# Side-chain choices in a minibinder for an AraC-type domain

The binder covers a surface of loops, strands and a C-terminal helix on a bacterial AraC-type arabinose-binding/dimerisation domain-containing protein. All structures here are models, and the binding effects estimated from them have not been tested experimentally.

Target sequence: MPVHNWDKLERVALNPVITGKVVQTEKAMVARITCPVGQVNMHTHDFDQITNMLRGKMRWVIEGEGEFIVGPNDVMLMKAGLAHGGEVLEEAEYLDVFVPPRQDFSWYKQKL

Starting binder, 87 residues: MSEEEERREAERLKKMLRELIDDLIRQAAAMPPGPLSEDRLEGVAWMEFAKANIDNMRADSLRSYIKAVRELGMLLGLEVSDKYVLR

Each candidate is compared with the parent sequence, the best design so far. Changes are always in the binder, and the residues they contact belong to the target.

## The loops and their surroundings

Binder N53, in helix 2, only grazes target P16 and V17. What does N53Y do?

Prediction: Modeled affinity increases, and N53Y joins the parent sequence. The tyrosine lies against V17 and P36 and hydrogen-bonds to the Q39 backbone. Its ring probably bridges two loops that asparagine is too short to span.

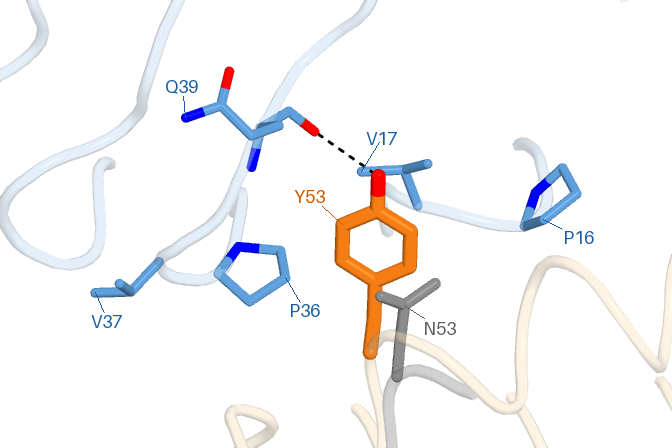
N53Y, with the old side chain gray, the new one orange, and target P16, V17, P36, V37 and Q39 blue. Dashes in these pictures mark polar contacts in a single prediction; some don't hold up in repeat predictions, and the text doesn't count them.

Binder Y65, in helix 3, touches target A13, P16 and T19 and hydrogen-bonds to the backbone from N15 to I18. How does Y65R fare?

Prediction: Computed affinity decreases, so Y65 stays. No reliable bound arrangement emerges, but burying a charge among these uncharged residues is plausibly costly.

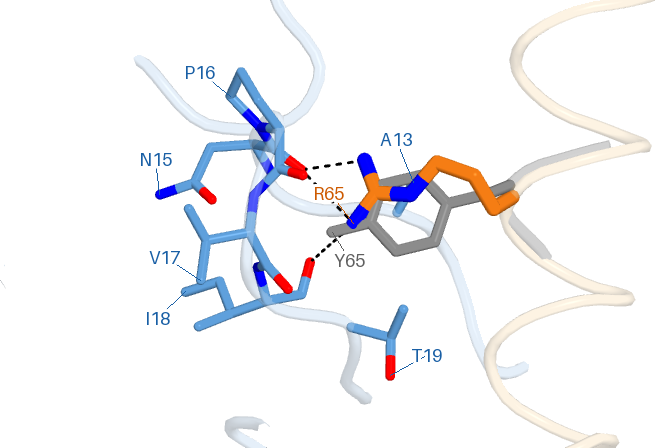
Y65R with target A13 and N15 through T19.

Binder loop residue R58 forms a salt bridge with target E91, near the like-charged R55, while L75 in helix 3 touches L112. What follows from R58V with L75Y?

Prediction: Expected affinity decreases sharply, and neither change is kept. The binder cannot be placed with confidence. Valine cannot form the salt bridge and tyrosine may crowd the target helix, so either could be responsible.

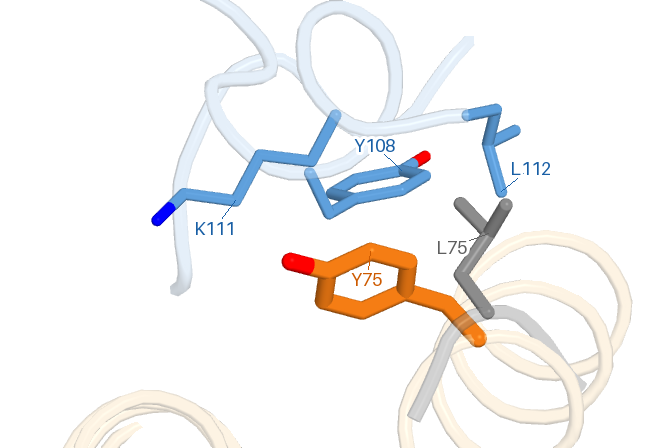
L75Y with target Y108, K111 and L112.

## Along the target's C-terminal helix

Binder E42, in helix 2, rests against target W107 and pairs with the charge of K111. What happens with E42W?

Prediction: There is a decrease in predicted affinity, and E42 remains. Tryptophan touches both partners, and binder L75 gains contact with Y108, but the added packing apparently cannot replace the salt bridge.

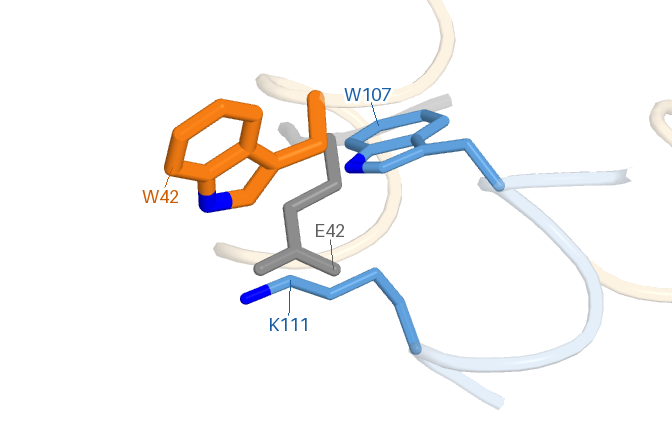
E42W beside target W107 and K111.

Binder D39, in helix 2, touches target L112, and E71, in helix 3, forms a salt bridge with K109. How do D39Q and E71L compare?

Prediction: Modeled affinity decreases steeply, and both are discarded. The binding geometry is uncertain. Removing two acids may weaken attraction to this lysine-bearing helix, though their separate effects are unknown.

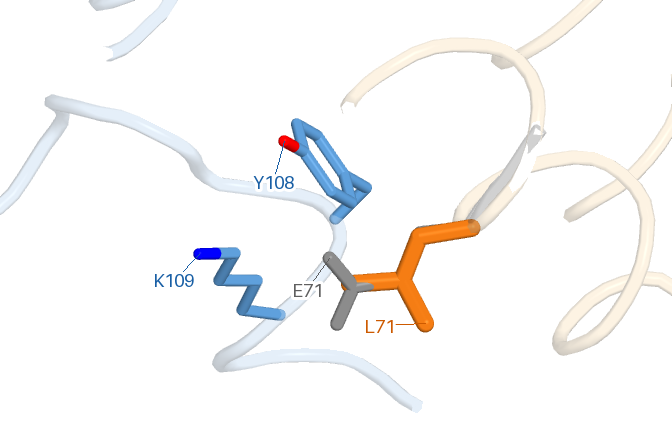
E71L, laid onto the earlier design's pose, with target Y108 and K109.

Binder E42 meets target W107 and K111, while A68 in helix 3 touches Y108. What is the effect of E42D with A68I?

Prediction: Computed affinity decreases, leaving the parent sequence in place. The binder sits differently, with D42 against Q103 and W107 and I68 against Y108 and L112. Position 42 loses its salt bridge, perhaps because aspartate is shorter or because isoleucine displaces the binder.

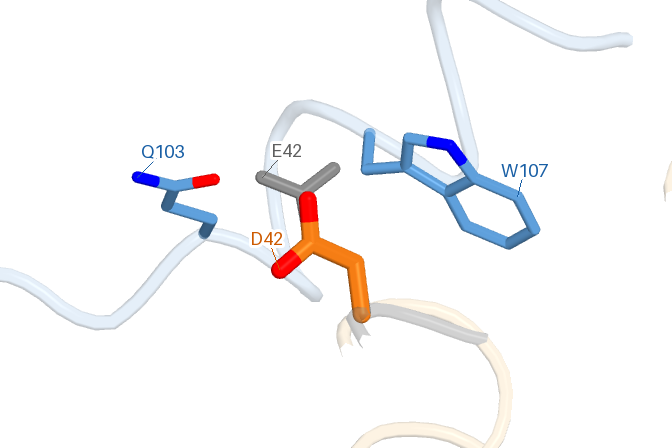
E42D with target Q103 and W107, the old binder laid onto the new pose.

Binder L72, in helix 3, leans on target Y108. What does L72F bring?

Prediction: A large decrease in expected affinity keeps L72 in place. No dependable complex is available to explain it, although a rigid ring may fit poorly in the space leucine occupies.

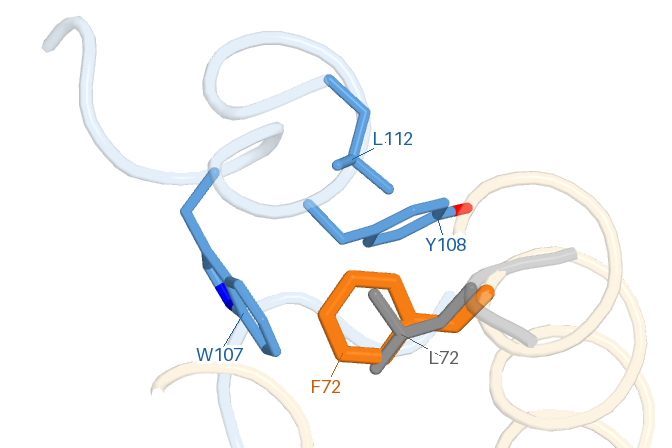
L72F near target W107, Y108 and L112.

## The target segment from R11 to T19

Binder S64, in helix 3, touches target R11 and V12 and hydrogen-bonds to the R11 backbone. Its neighbor Y65 contacts A13, P16 and T19 and makes backbone hydrogen bonds too. What comes of S64A with Y65I?

Prediction: Modeled affinity increases, and both changes carry forward. A64 fits against R11, V12 and T19, and I65 against A13 and T19. The hydrogen bonds are gone, suggesting that compact nonpolar packing can outweigh polar contacts, which require shedding water. Neither change can be credited alone.

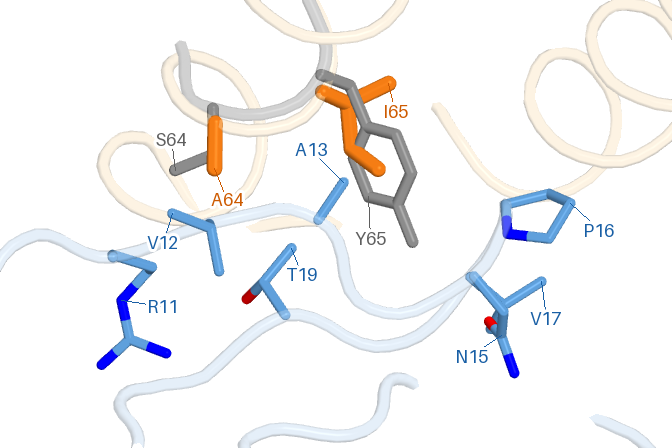
S64A and Y65I with target R11, V12, A13, P16 and T19.

In helix 2, binder L41 has no persistent target contact, while F49 covers P16 and V17. How does L41E with F49E fare?

Prediction: The pair increases computed affinity and enters the parent sequence. E49 still touches P16 and V17, and E41 has no lasting partner, so contacts do not explain the gain. Glutamate may simply suit partly exposed positions better.

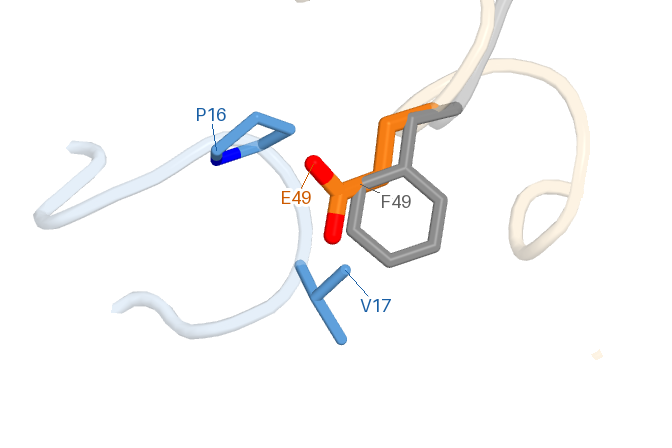
F49E beside target P16 and V17.

Binder W46, in helix 2, spans target A13, N15, P16 and W107. S61, in helix 3, touches and hydrogen-bonds to T19. What do W46M and S61Q do together?

Prediction: Expected affinity decreases, and neither is retained. M46 contacts P16, W107 and K111, while Q61 trades T19 for T34. Binder D39 also loses a salt bridge to K111, and E42 its contact with W107. Poorer loop coverage or the missing polar bonds could account for the result.

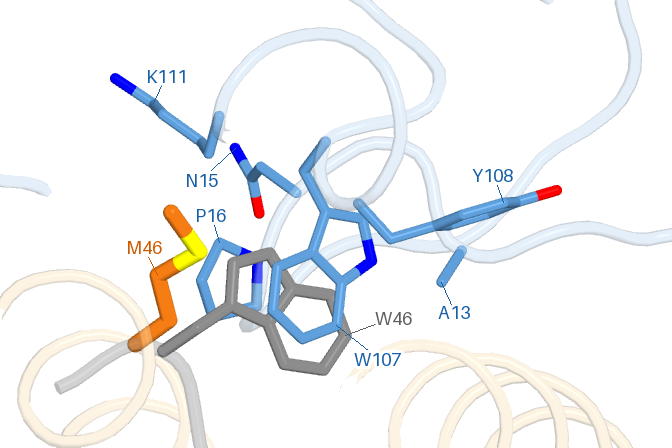
W46M among target A13, N15, P16, W107, Y108 and K111.

Binder loop residue L36 just brushes target L112, and E49 lies over P16 and V17. What happens with L36F and E49Y?

Prediction: Modeled affinity decreases, so the parent sequence stands. F36 finds no stable contact, and Y49 keeps the same partners. The contacts offer little explanation, though exposing aromatic rings may carry a cost.

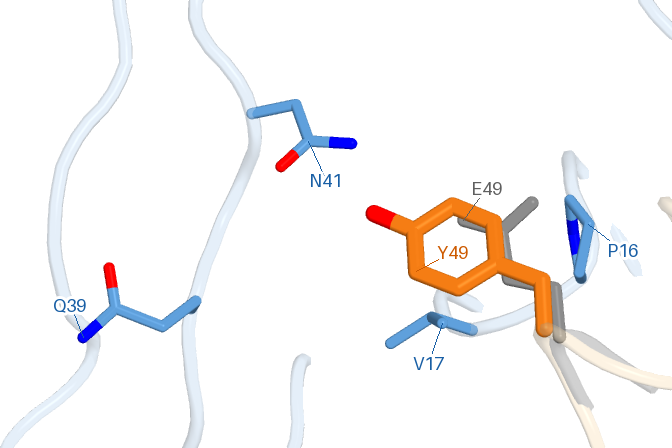
E49Y with target P16, V17, Q39 and N41.

Starting from those same contacts, how does L36A with E49K compare?

Prediction: Computed affinity is essentially unchanged, and the candidate is not adopted. A36 has no regular partner, while K49 still meets P16 and V17. Binder I65 gains P16, and D39 loses L112. Unless the changes offset each other, the sign of the charge at 49 seems unimportant.

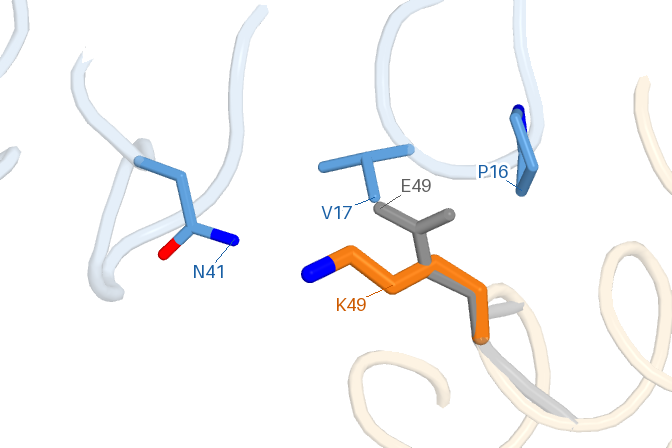
E49K with target P16, V17 and N41.

## Across the interface, from target E91 to L112

Binder R58 pairs with target E91 while sitting close to the positive R55. What does R58Y do?

Prediction: This change decreases predicted affinity and is dropped. Tyrosine hydrogen-bonds to R11 and T34 and rests on T34, but the E91 pairing disappears, as do binder D60's packing and salt bridge with R11. Those losses probably outweigh the new bonds and any relief from repulsion.

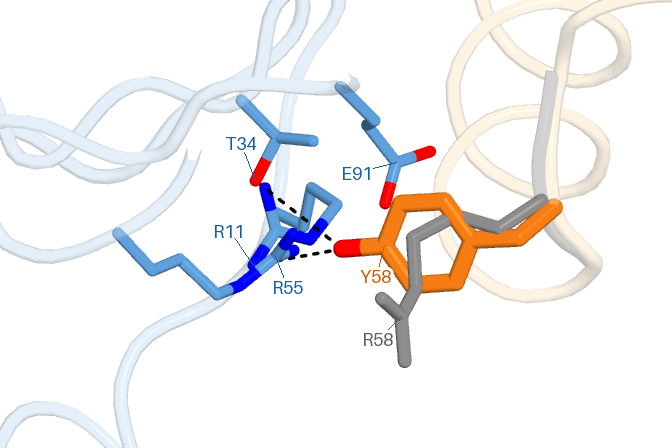
R58Y among target R11, T34, R55 and E91.

Binder W46 contacts target A13, N15, P16 and W107, and N56, also in helix 2, hydrogen-bonds to the V37 backbone. What follows from W46F with N56Y?

Prediction: Expected affinity decreases, and both are set aside. F46 exchanges A13 for Y108, Y56 only skims P36 and E91, and binder D39 loses its K111 salt bridge. The smaller ring at 46 and the lost V37 bond may both contribute.

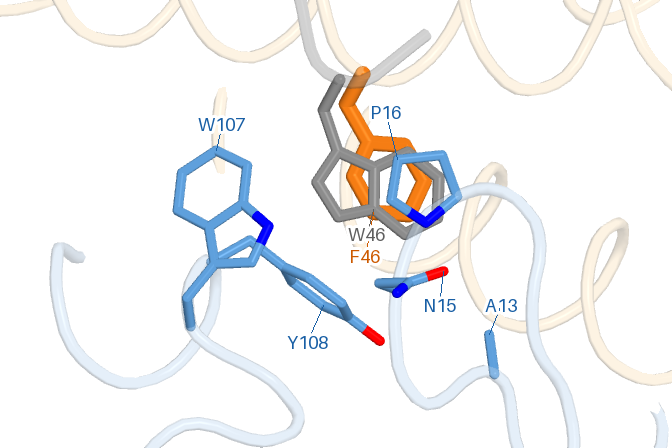
W46F with target A13, N15, P16, W107 and Y108.

Binder Y53 now touches target V17, P36 and G38 and bonds to the Q39 backbone. E71 lies against Y108 and K109, forming a salt bridge with the lysine. How do Y53Q and E71W fare?

Prediction: Modeled affinity decreases greatly, and the parent sequence is kept. Q53 retains only V17, and W71 only Y108. Weakening two separate patches likely explains the size of the drop, though each one's share is unknown.

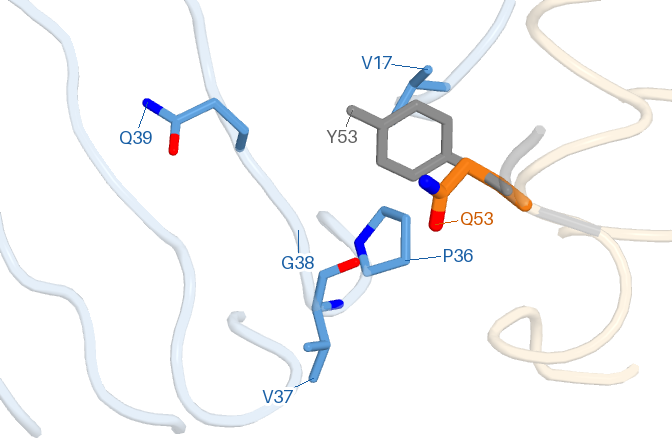
Y53Q with target V17 and P36 through Q39.

Binder L72 still has target Y108 as its partner. What is the effect of L72Y?

Prediction: Computed affinity decreases, so leucine stays. Tyrosine reaches W107 and L112 as well as Y108, but the salt bridge from binder D39 to K111 breaks. As with phenylalanine, the ring may be too bulky to sit comfortably against this helix.

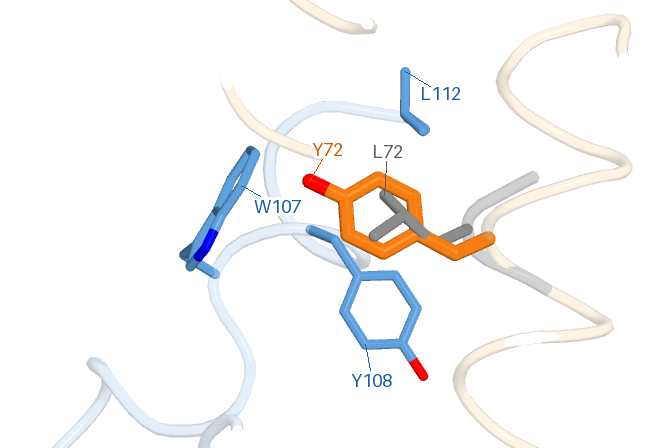
L72Y near target W107, Y108 and L112.

Binder W46 links target A13, N15 and P16 to W107, while L76 in helix 3 scarcely reaches L112. What comes of W46F with L76F?

Prediction: Expected affinity decreases, and neither change carries forward. F46 again swaps A13 for Y108, F76 makes no sustained contact, and binder D39 loses L112. Tryptophan's broad ring may matter, but no candidate changes it alone.

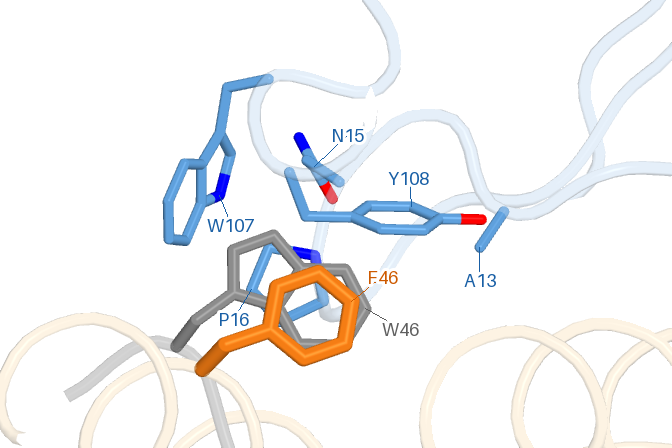
W46F beside target A13, N15, P16, W107 and Y108.

## What this target wants from a binder

The best design combines L41E, F49E, N53Y, S64A and Y65I. Its predicted affinity is far higher than the starting binder's, and its interface is modeled with confidence.

Final binder: MSEEEERREAERLKKMLRELIDDLIRQAAAMPPGPLSEDREEGVAWMEEAKAYIDNMRADSLRAIIKAVRELGMLLGLEVSDKYVLR

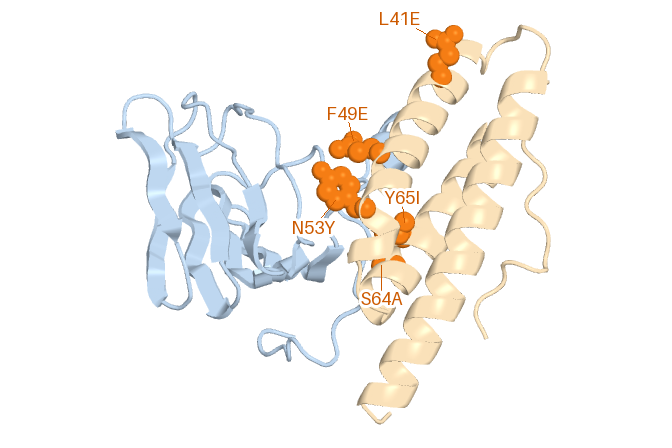
The final complex, with the target pale blue, the binder pale orange, and side chains that differ from the start as orange spheres.

Over the target's loops and strands, the predictions favor tyrosine at binder position 53, reaching from V17 to P36 and Q39. Evidence from paired changes also supports compact nonpolar residues at 64 and 65, tryptophan at 46, and short hydrogen-bonding side chains at 56 and 61. Position 49 appears to accept a long side chain of either charge.

Around that core, the predictions favor complementary charges: binder R58 with target E91, D60 with R11, D39 and E42 with K111, and E71 with K109. Leucine suits binder position 72, and perhaps 75, against target Y108. They argue against arginine at 65, aromatic rings at 72, and trading the salt bridges at 42 or 58 for extra aromatic contact.